# Minibinder variants against a cellulose synthase operon C domain protein

The target is the cellulose synthase operon C C-terminal domain-containing protein from Pseudoalteromonas.

Target sequence: MLKSTDSIVEAIFDQDGSFRDFNLIAADIEQTMALVGWFEKHFSSVSCQSSLGPASNSSTQLASLTKLKPTDYAQIICEGTSFFISHIQLFLCVLDSGLVDIEISFCPQDVNQEKFELSAFFKLMKTWQSLARADVGYLRYEDGSWEYGDSHSIIYISKLV

Starting minibinder: QNFGRLKFLFKIRYELSQFRENGNFSRAQIDYLKGKIEKALELVEDEEEEEELKEYLEELKKA

Predicted starting complex, target first:
């Protein structure tokens, strides 16, 4: 364990102007859609854009994401107040192998401190991994997601048992 | 690369919308966002996106 639980909480709430990213690789597009379905259930507003062309603000339009092919991508914006994170940006990219690179991004200021519990957040990351069939997930500062090889940005590594 | 560049742009757009609606950004947050926009400008290839980012940067400099 590279960081204490206090350090993880500090990083989640560190309002430094950056996003926090949870990065995982989904087994395929079907498992990706299972994960997307979780976001549809938990957020009152879900909208999508993709490389397939214009997508509008409707949950039925998310079904077209099953047509994504290697090198295709999508961005999904999730908003609502019932979940303890009020705004999440979901980024999907289909890899040549058919695996799907997924990034779940949020800002510290969008995390409700009164509702947040670290143990519940650990379980949430494992829930997302289970839906995607991703053995490992990386919680990190966003600049580690766009700067190659920067392991210092890693806050936590979440593993399915 | 286009996917990574688009992540920059979408995240910056959201943070700018929050800055405009809220004005509760600390100087540290503003400075970080300026730096992020400057990095995005190094990668941008589209003139409209470049102009958008420069406009954001000028707006943050006035804060």
């Amino acid at each position: 364990m590279l960081k204490s639980t206090d350090s993880i909480v500090e990083a989640i709430f560190d309002q430094d102007g950056s996003f926090r990213d949870f990065n995982l690789i989904a087994a395929d597009i079907e498992q990706t859609m299972a994960l997307v379905g979780w976001f549809e259930k938990h957020f009152s507003s879900v909208s999508c854009q993709s490389s397939l062309g214009p997508a509008s603000n409707s949950s039925t339009q998310l079904a077209s994401l099953t047509k994504l092919k290697p090198t295709d991508y999508a961005q999904i914006i999730c908003e609502g107040t019932s979940f303890f994170i009020s705004h999440i940006q979901l980024f999907l990219c289909v890899l040549d192998s058919g695996l799907v690179d997924i990034e779940i991004s949020f800002c510290p200021q969008d995390v409700n401190q009164e509702k947040f519990e670290l143990s519940a957040f650990f379980k949430l990351m494992k829930t997302w991994q289970s839906l995607a069939r991703a053995d490992v997930g990386y919680l990190r500062y966003e600049d580690g997601s766009w700067e190659y090889g920067d392991s210092h940005s890693i806050i936590y590594i979440s593993k399915l048992v | 690369q286009n996917f990574g560049r688009l992540k920059f742009l979408f995240k910056i757009r959201y943070e700018l919308s929050q800055f405009r609606e809220n004005g509760n950004f600390s100087r540290a947050q503003i400075d970080y966002l300026k730096g992020k926009i400057e990095k995005a400008l190094e990668l941008v290839e589209d003139e409209e996106e470049e102009e958008e980012l420069k406009e954001y940067l000028e707006e943050l400099k006035k804060a």

All structures and binding outcomes here come from computational prediction, not measurement.

## 1. Lys11→Leu

Here is the call for Lys11→Leu: predicted binding is sharply down. In the starting design, Lys11 on helix 1 lies against target Phe19 and Phe91 and forms salt bridges with target Asp21, Glu103 and Glu142. Leucine keeps the aromatic contacts but offers these acids nothing, which likely explains the drop despite a new bridge from binder Lys7 to target Asp21. The starting design remains the current lead.

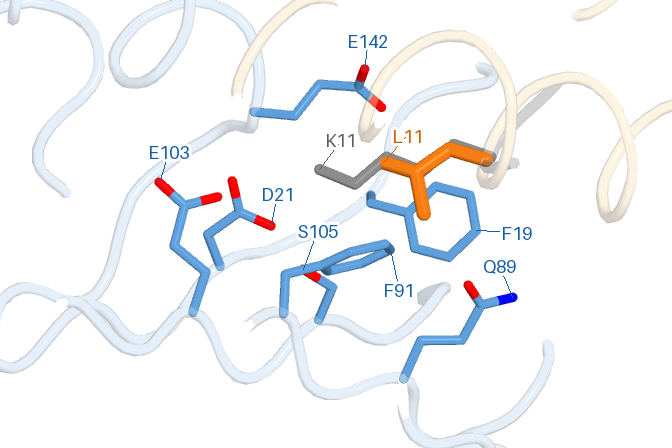
Lys11→Leu, with the old side chain in gray, the new one in orange, and target residues including Phe19, Asp21, Glu103 and Glu142 in blue. The close-ups each come from a single predicted structure, whose polar contacts are dashed; only those that persist from model to model count as bonds in the text.

## 2. Leu6→Glu

Per the model, Leu6→Glu probably does not alter affinity for the target. Both side chains rest against target Tyr73 from helix 1, suggesting that glutamate's methylene groups can stand in for leucine here. Leu6 stays.

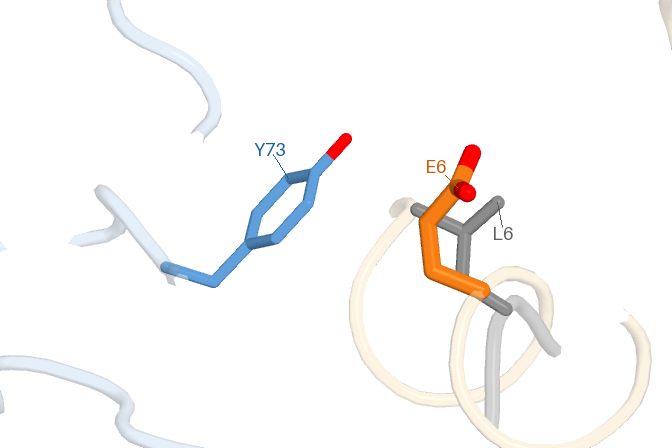
Leu6→Glu beside target Tyr73.

## 3. Lys11→His

One would expect the Lys11→His variant to bind more weakly than the current lead. Histidine still touches target Phe19 and Phe91, but replaces the salt bridges with hydrogen bonds to target Ser105 and Glu142. A shorter, mostly neutral side chain seems a poorer match for this acidic cluster. The substitution is dropped.

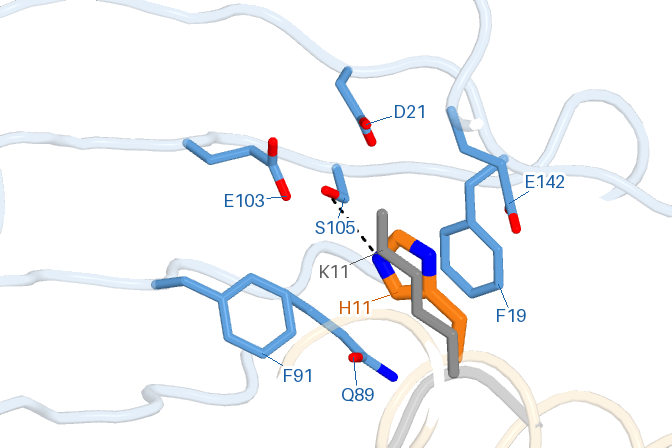
Lys11→His among target Phe19, Phe91, Ser105 and Glu142.

## 4. Phe3→Leu

For Phe3→Leu, the call is that predicted binding is flat. Phe3, early in helix 1, sits on target Tyr73, Phe91, Leu92 and Cys93. Leucine reaches all but Leu92, so this hydrophobic patch apparently does not require a ring. The current lead keeps Phe3.

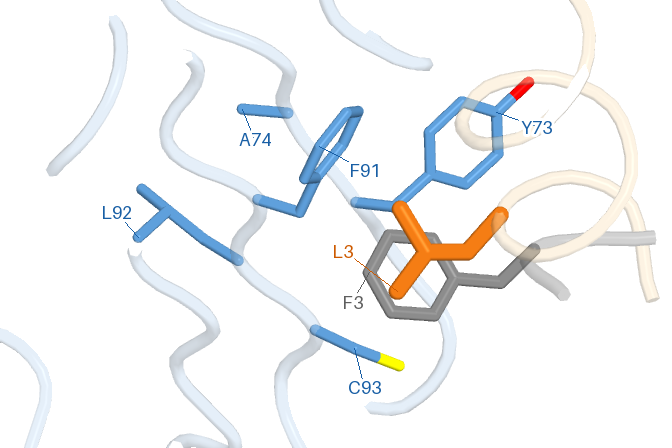
Phe3→Leu with target Tyr73, Phe91, Leu92 and Cys93.

## 5. Lys11→Met

Per the model, Lys11→Met probably lowers affinity a great deal. Methionine is flexible and unbranched like lysine and preserves the contacts with target Phe19 and Phe91, but it forms no salt bridges. This points to lysine's charged tip, more than its shape, as the important feature. Lys11 is retained.

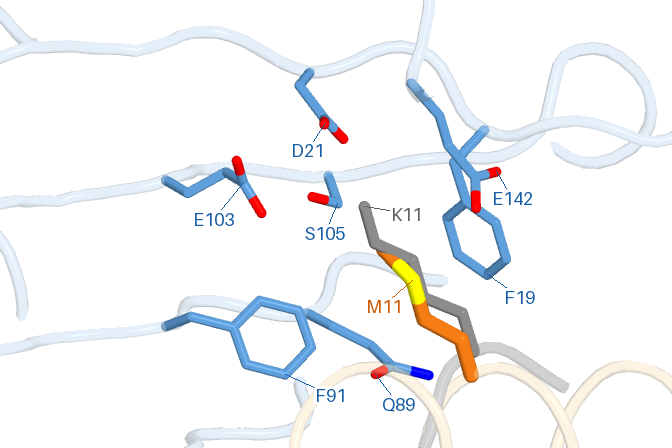
Lys11→Met among target Phe19, Asp21, Phe91, Glu103 and Glu142.

## 6. Tyr32→Arg

Compared with the current lead, the Tyr32→Arg variant is expected to bind more weakly. Tyr32 on helix 2 lies over Gly17 and Ser18 in a target loop. Arginine keeps these contacts and also touches target Asp16, without a salt bridge. The contacts alone do not explain the loss, though a rigid ring may suit this loop better. Tyr32 stays.

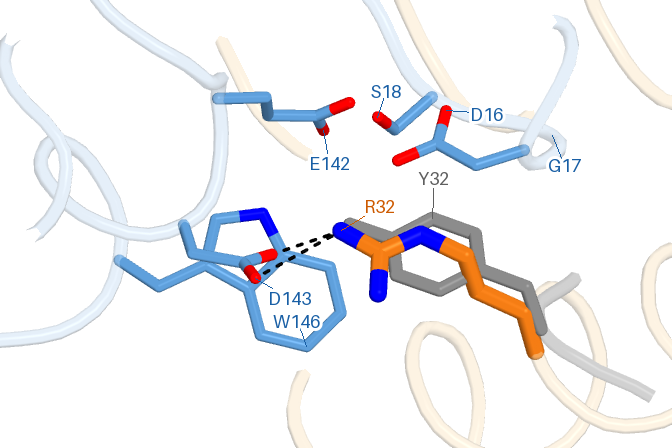
Tyr32→Arg next to target Asp16, Gly17 and Ser18.

## 7. Glu15→Leu

The call for Glu15→Leu: predicted binding is down. Glu15 on helix 1 touches target Phe19 and sits near the like charge of target Glu142. Leucine keeps the ring contact and removes that repulsion. Elsewhere, binder Lys11 gains a hydrogen bond to target Ser105, and binder Lys39 leaves target Trp146. Since relieving the repulsion is not enough, the site may prefer a polar group. The variant is set aside.

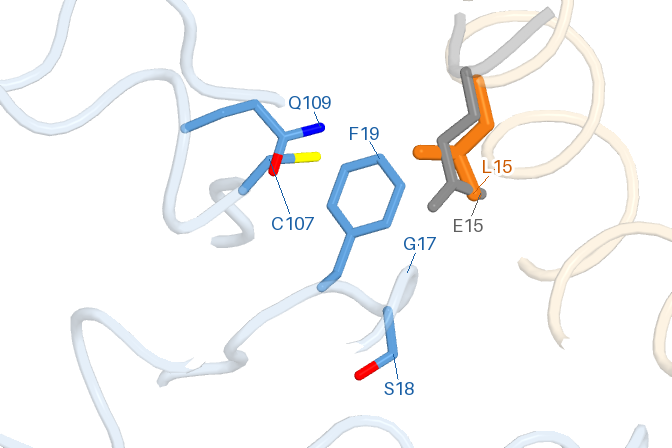
Glu15→Leu near target Gly17, Phe19 and Gln109.

## 8. Lys36→Leu

According to the model, Lys36→Leu probably lowers affinity. Lys36 on helix 2 pairs with target Glu142 and leans on target Trp146, whereas leucine makes no lasting contact. Binder Phe8 and Lys39 also lose Trp146, meeting target Gly144 and the Asp143 backbone instead, and binder Lys11 gains a hydrogen bond to target Ser105. Position 36 appears to need a polar group that reaches this target loop. The current lead is unchanged.

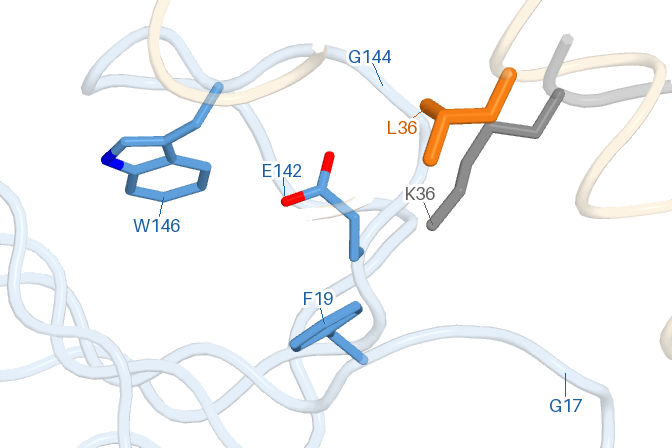
Lys36→Leu with target Glu142, Gly144 and Trp146.

## 9. Glu15→Gln

One would expect the Glu15→Gln variant to bind more tightly than the current lead. Glutamine stays against target Phe19, removes the negative charge near target Glu142, and forms a hydrogen bond to the backbone of target Gly17. Binder Lys39 loses its contact with target Trp146. Leucine also removes the charge yet fares worse, so the amide's hydrogen bonding plausibly contributes. This variant becomes the current lead.

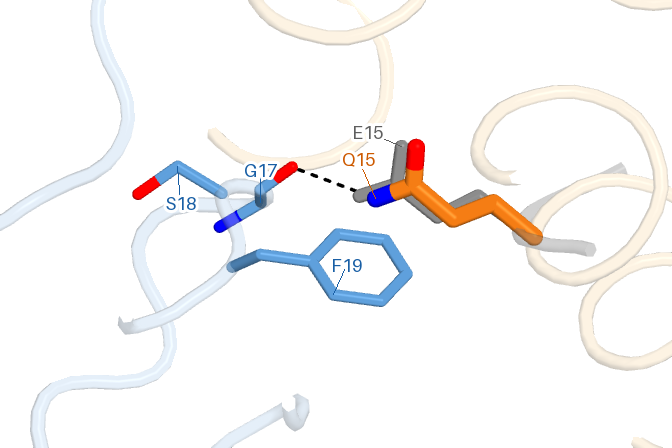
Glu15→Gln beside target Gly17, Ser18 and Phe19.

## 10. Phe10→Thr

Here is the call for Phe10→Thr: computed binding is flat. Phe10 on helix 1 rests on target strand residues Gln49 and Gln75. Threonine gives up Gln49 but forms hydrogen bonds with target Gln75 and Gln89, while binder Asn2 comes against target Tyr73. On this glutamine-rich surface, polar contacts may offset the lost ring. Phe10 stays.

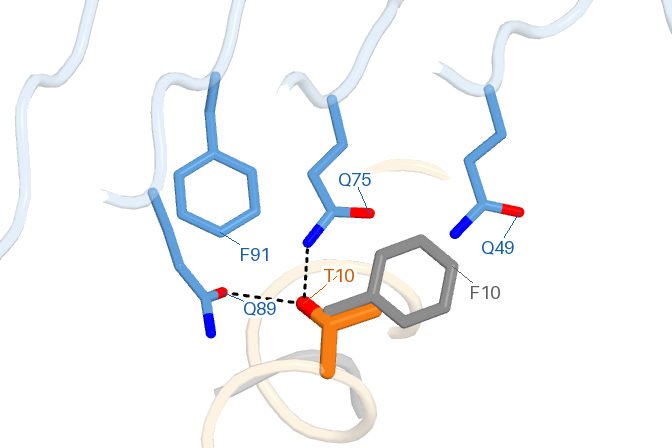
Phe10→Thr with target Gln49, Gln75 and Gln89.

## 11. Asn2→Trp

Per the model, Asn2→Trp probably leaves affinity unchanged. Asn2, in the binder's N-terminal loop, has no consistent partner in the current lead. Tryptophan reaches target Tyr73, and binder Lys39 regains target Trp146. The added contacts bring no evident benefit, perhaps because a chain end is mobile. The substitution is not kept.

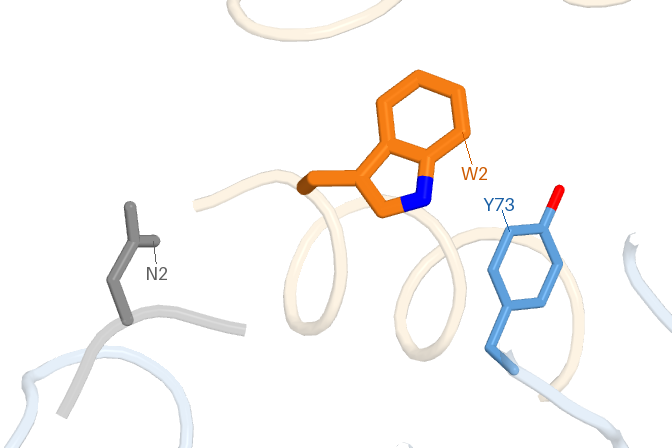
Asn2→Trp near target Tyr73, with the old binder superimposed on the new pose.

## 12. Lys36→His

The Lys36→His variant is expected to bind about as tightly as the current lead. The salt bridge to target Glu142 becomes a hydrogen bond, and the ring meets target Trp146. Binder Lys11 also loses its bridge to Glu142, while binder Gln15 bonds to target Gln109 and binder Gln29 touches target Asp16. Unlike leucine, histidine keeps a polar link to the loop, which may be why it is tolerated. It is not carried forward.

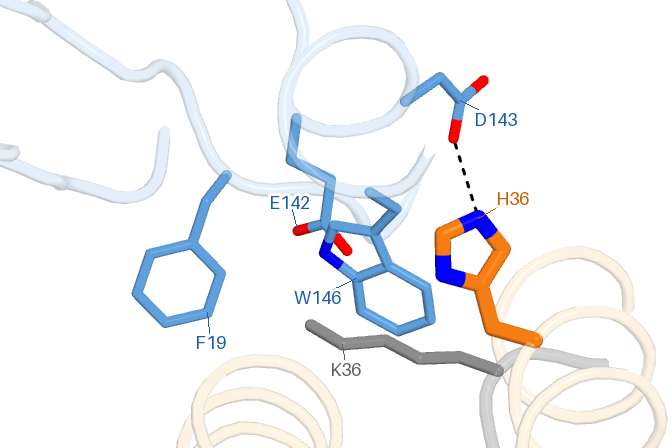
Lys36→His beside target Glu142 and Trp146.

## 13. Glu42→Tyr

The call for Glu42→Tyr: predicted binding is flat. Neither residue at this helix 2 position engages the target steadily, so the aromatic ring presumably has nothing to work with. Glu42 stays.

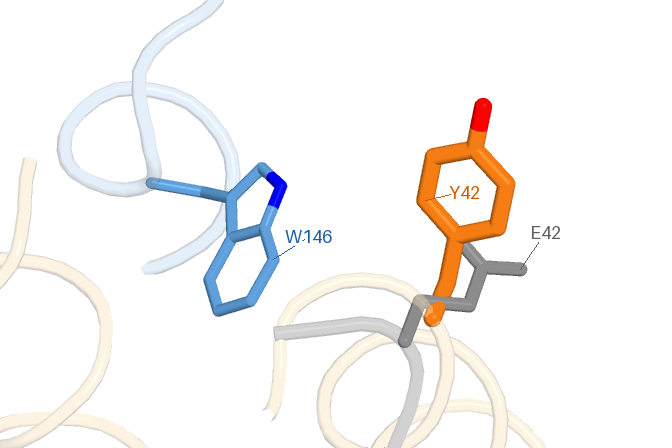
Glu42→Tyr, shown with target Trp146.

## 14. Glu42→Asp

In the model, Glu42→Asp probably has no effect on affinity. Aspartate keeps the charge on a shorter side chain and likewise finds no regular target partner, consistent with a position outside the interface. The current lead stands.

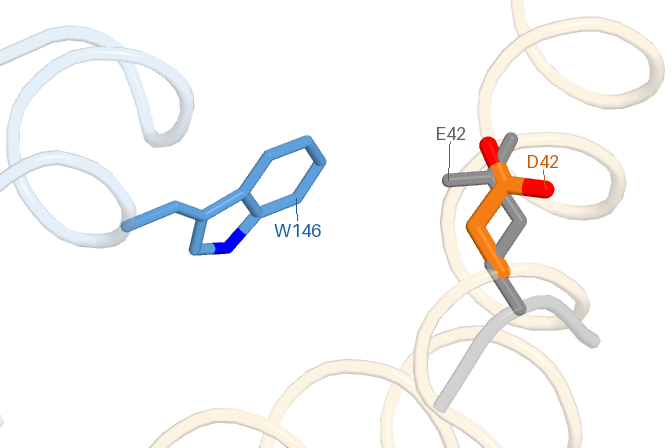
Glu42→Asp, shown with target Trp146.

## 15. Phe3→Ser

One would expect the Phe3→Ser variant to bind about as tightly as the current lead. In this lead's model, unlike the starting design's, Phe3 holds no stable contact. Serine touches target Tyr73 and Phe91, while binder Lys11 loses contact with Phe91. Together with the leucine result, this suggests that size matters little at position 3. Phe3 is retained.

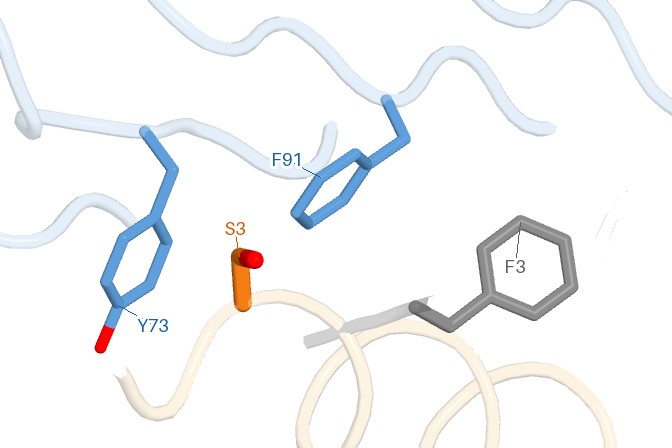
Phe3→Ser near target Tyr73 and Phe91, with the old binder superimposed on the new pose.

## 16. Ala28→Lys

For Ala28→Lys, the call is that predicted binding is up. Ala28 on helix 2 only grazes target Asp16. Lysine lies along that residue and extends to a salt bridge with target Asp14. Its reach and positive charge likely both suit this acidic loop. The variant, which also carries Gln15, becomes the current lead.

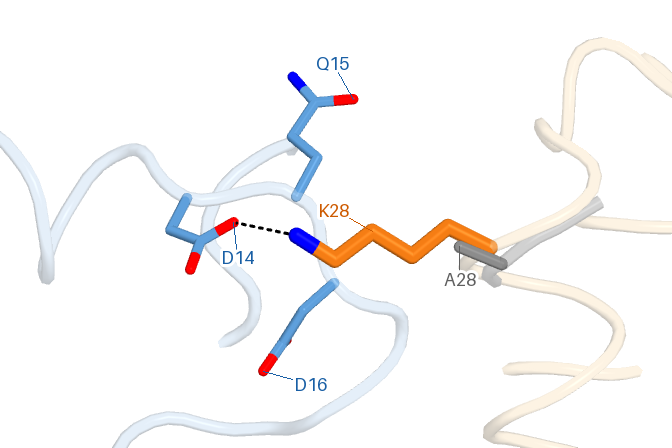
Ala28→Lys beside target Asp14, Gln15 and Asp16.

## 17. Leu6→Phe

Per the model, Leu6→Phe probably does not alter affinity. Leucine touches target Tyr73, and phenylalanine spreads further onto target Ala74, Gln75 and Phe91. Binder Tyr32 gains a hydrogen bond to target Glu142, and binder Lys39 a salt bridge to target Glu147. The contacts do not explain why this brings no gain. Leu6 stays.

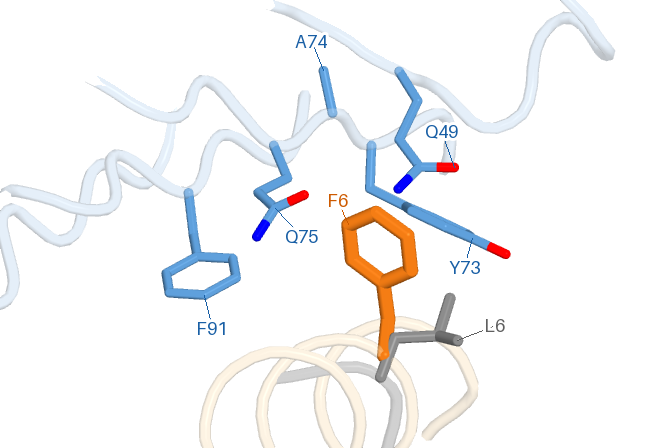
Leu6→Phe with target Tyr73, Ala74, Gln75 and Phe91.

## 18. Lys36→Arg

Compared with the current lead, the Lys36→Arg variant is expected to bind more tightly. Arginine gives up lysine's salt bridge with target Glu142 to settle against target Gly144 and hydrogen bond to its backbone. Binder Tyr14 gains contact with target Phe19, binder Gln15 bonds to target Gln109, and binder Gln29 meets target Asp16. The longer side chain and its guanidinium group may fit the loop backbone better, though these other shifts could contribute. This variant becomes the current lead.

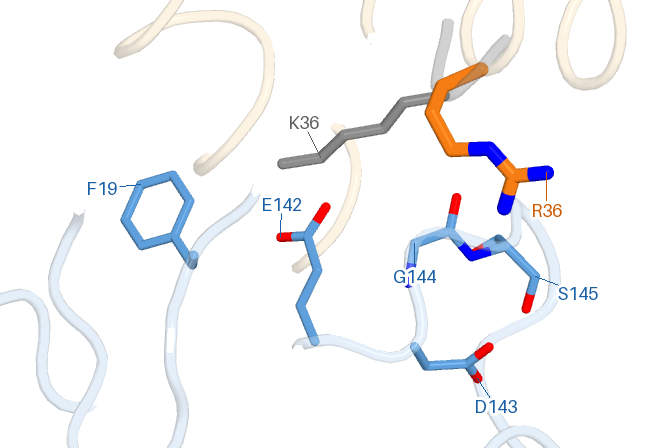
Lys36→Arg next to target Glu142, Asp143 and Gly144.

## Final design

The best design of the series combines Glu15→Gln, Ala28→Lys and Lys36→Arg. Its predicted binding is far better than that of the start, and its interface is modelled with confidence.

Final sequence: QNFGRLKFLFKIRYQLSQFRENGNFSRKQIDYLKGRIEKALELVEDEEEEEELKEYLEELKKA

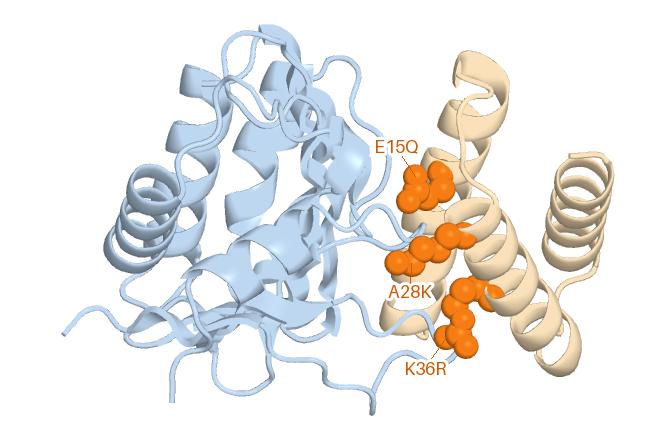
The final complex, with the target in pale blue, the binder in pale orange, and the Glu15→Gln, Ala28→Lys and Lys36→Arg side chains as orange spheres.

## What this target wants from a binder

On helix 1, the predictions most strongly favor lysine at position 11, with its stem against target Phe19 and Phe91 and its charge beside target Asp21 and Glu103. At position 15 they favor a neutral amide that can hydrogen bond to the target Gly17 backbone.

On helix 2, they favor lysine at 28 to reach target Asp14, tyrosine over arginine at 32 against target Gly17 and Ser18, and arginine at 36 to engage the target Gly144 backbone.

The final model also places binder Tyr14 against target Phe19, His87 and Cys107, with a hydrogen bond to target Asp110. Target Trp146 is surrounded by mostly hydrophobic binder residues, including Phe8, Leu9, Leu43 and Leu53. No variant tests these binder positions.

The substitutions tried at binder positions 2, 3, 6, 10 and 42 make little predicted difference, even when they add aromatic bulk. What the predictions chiefly disfavor is a hydrophobic replacement at 11, 15 or 36, where the target's acids and loop backbones appear to need charged or polar partners.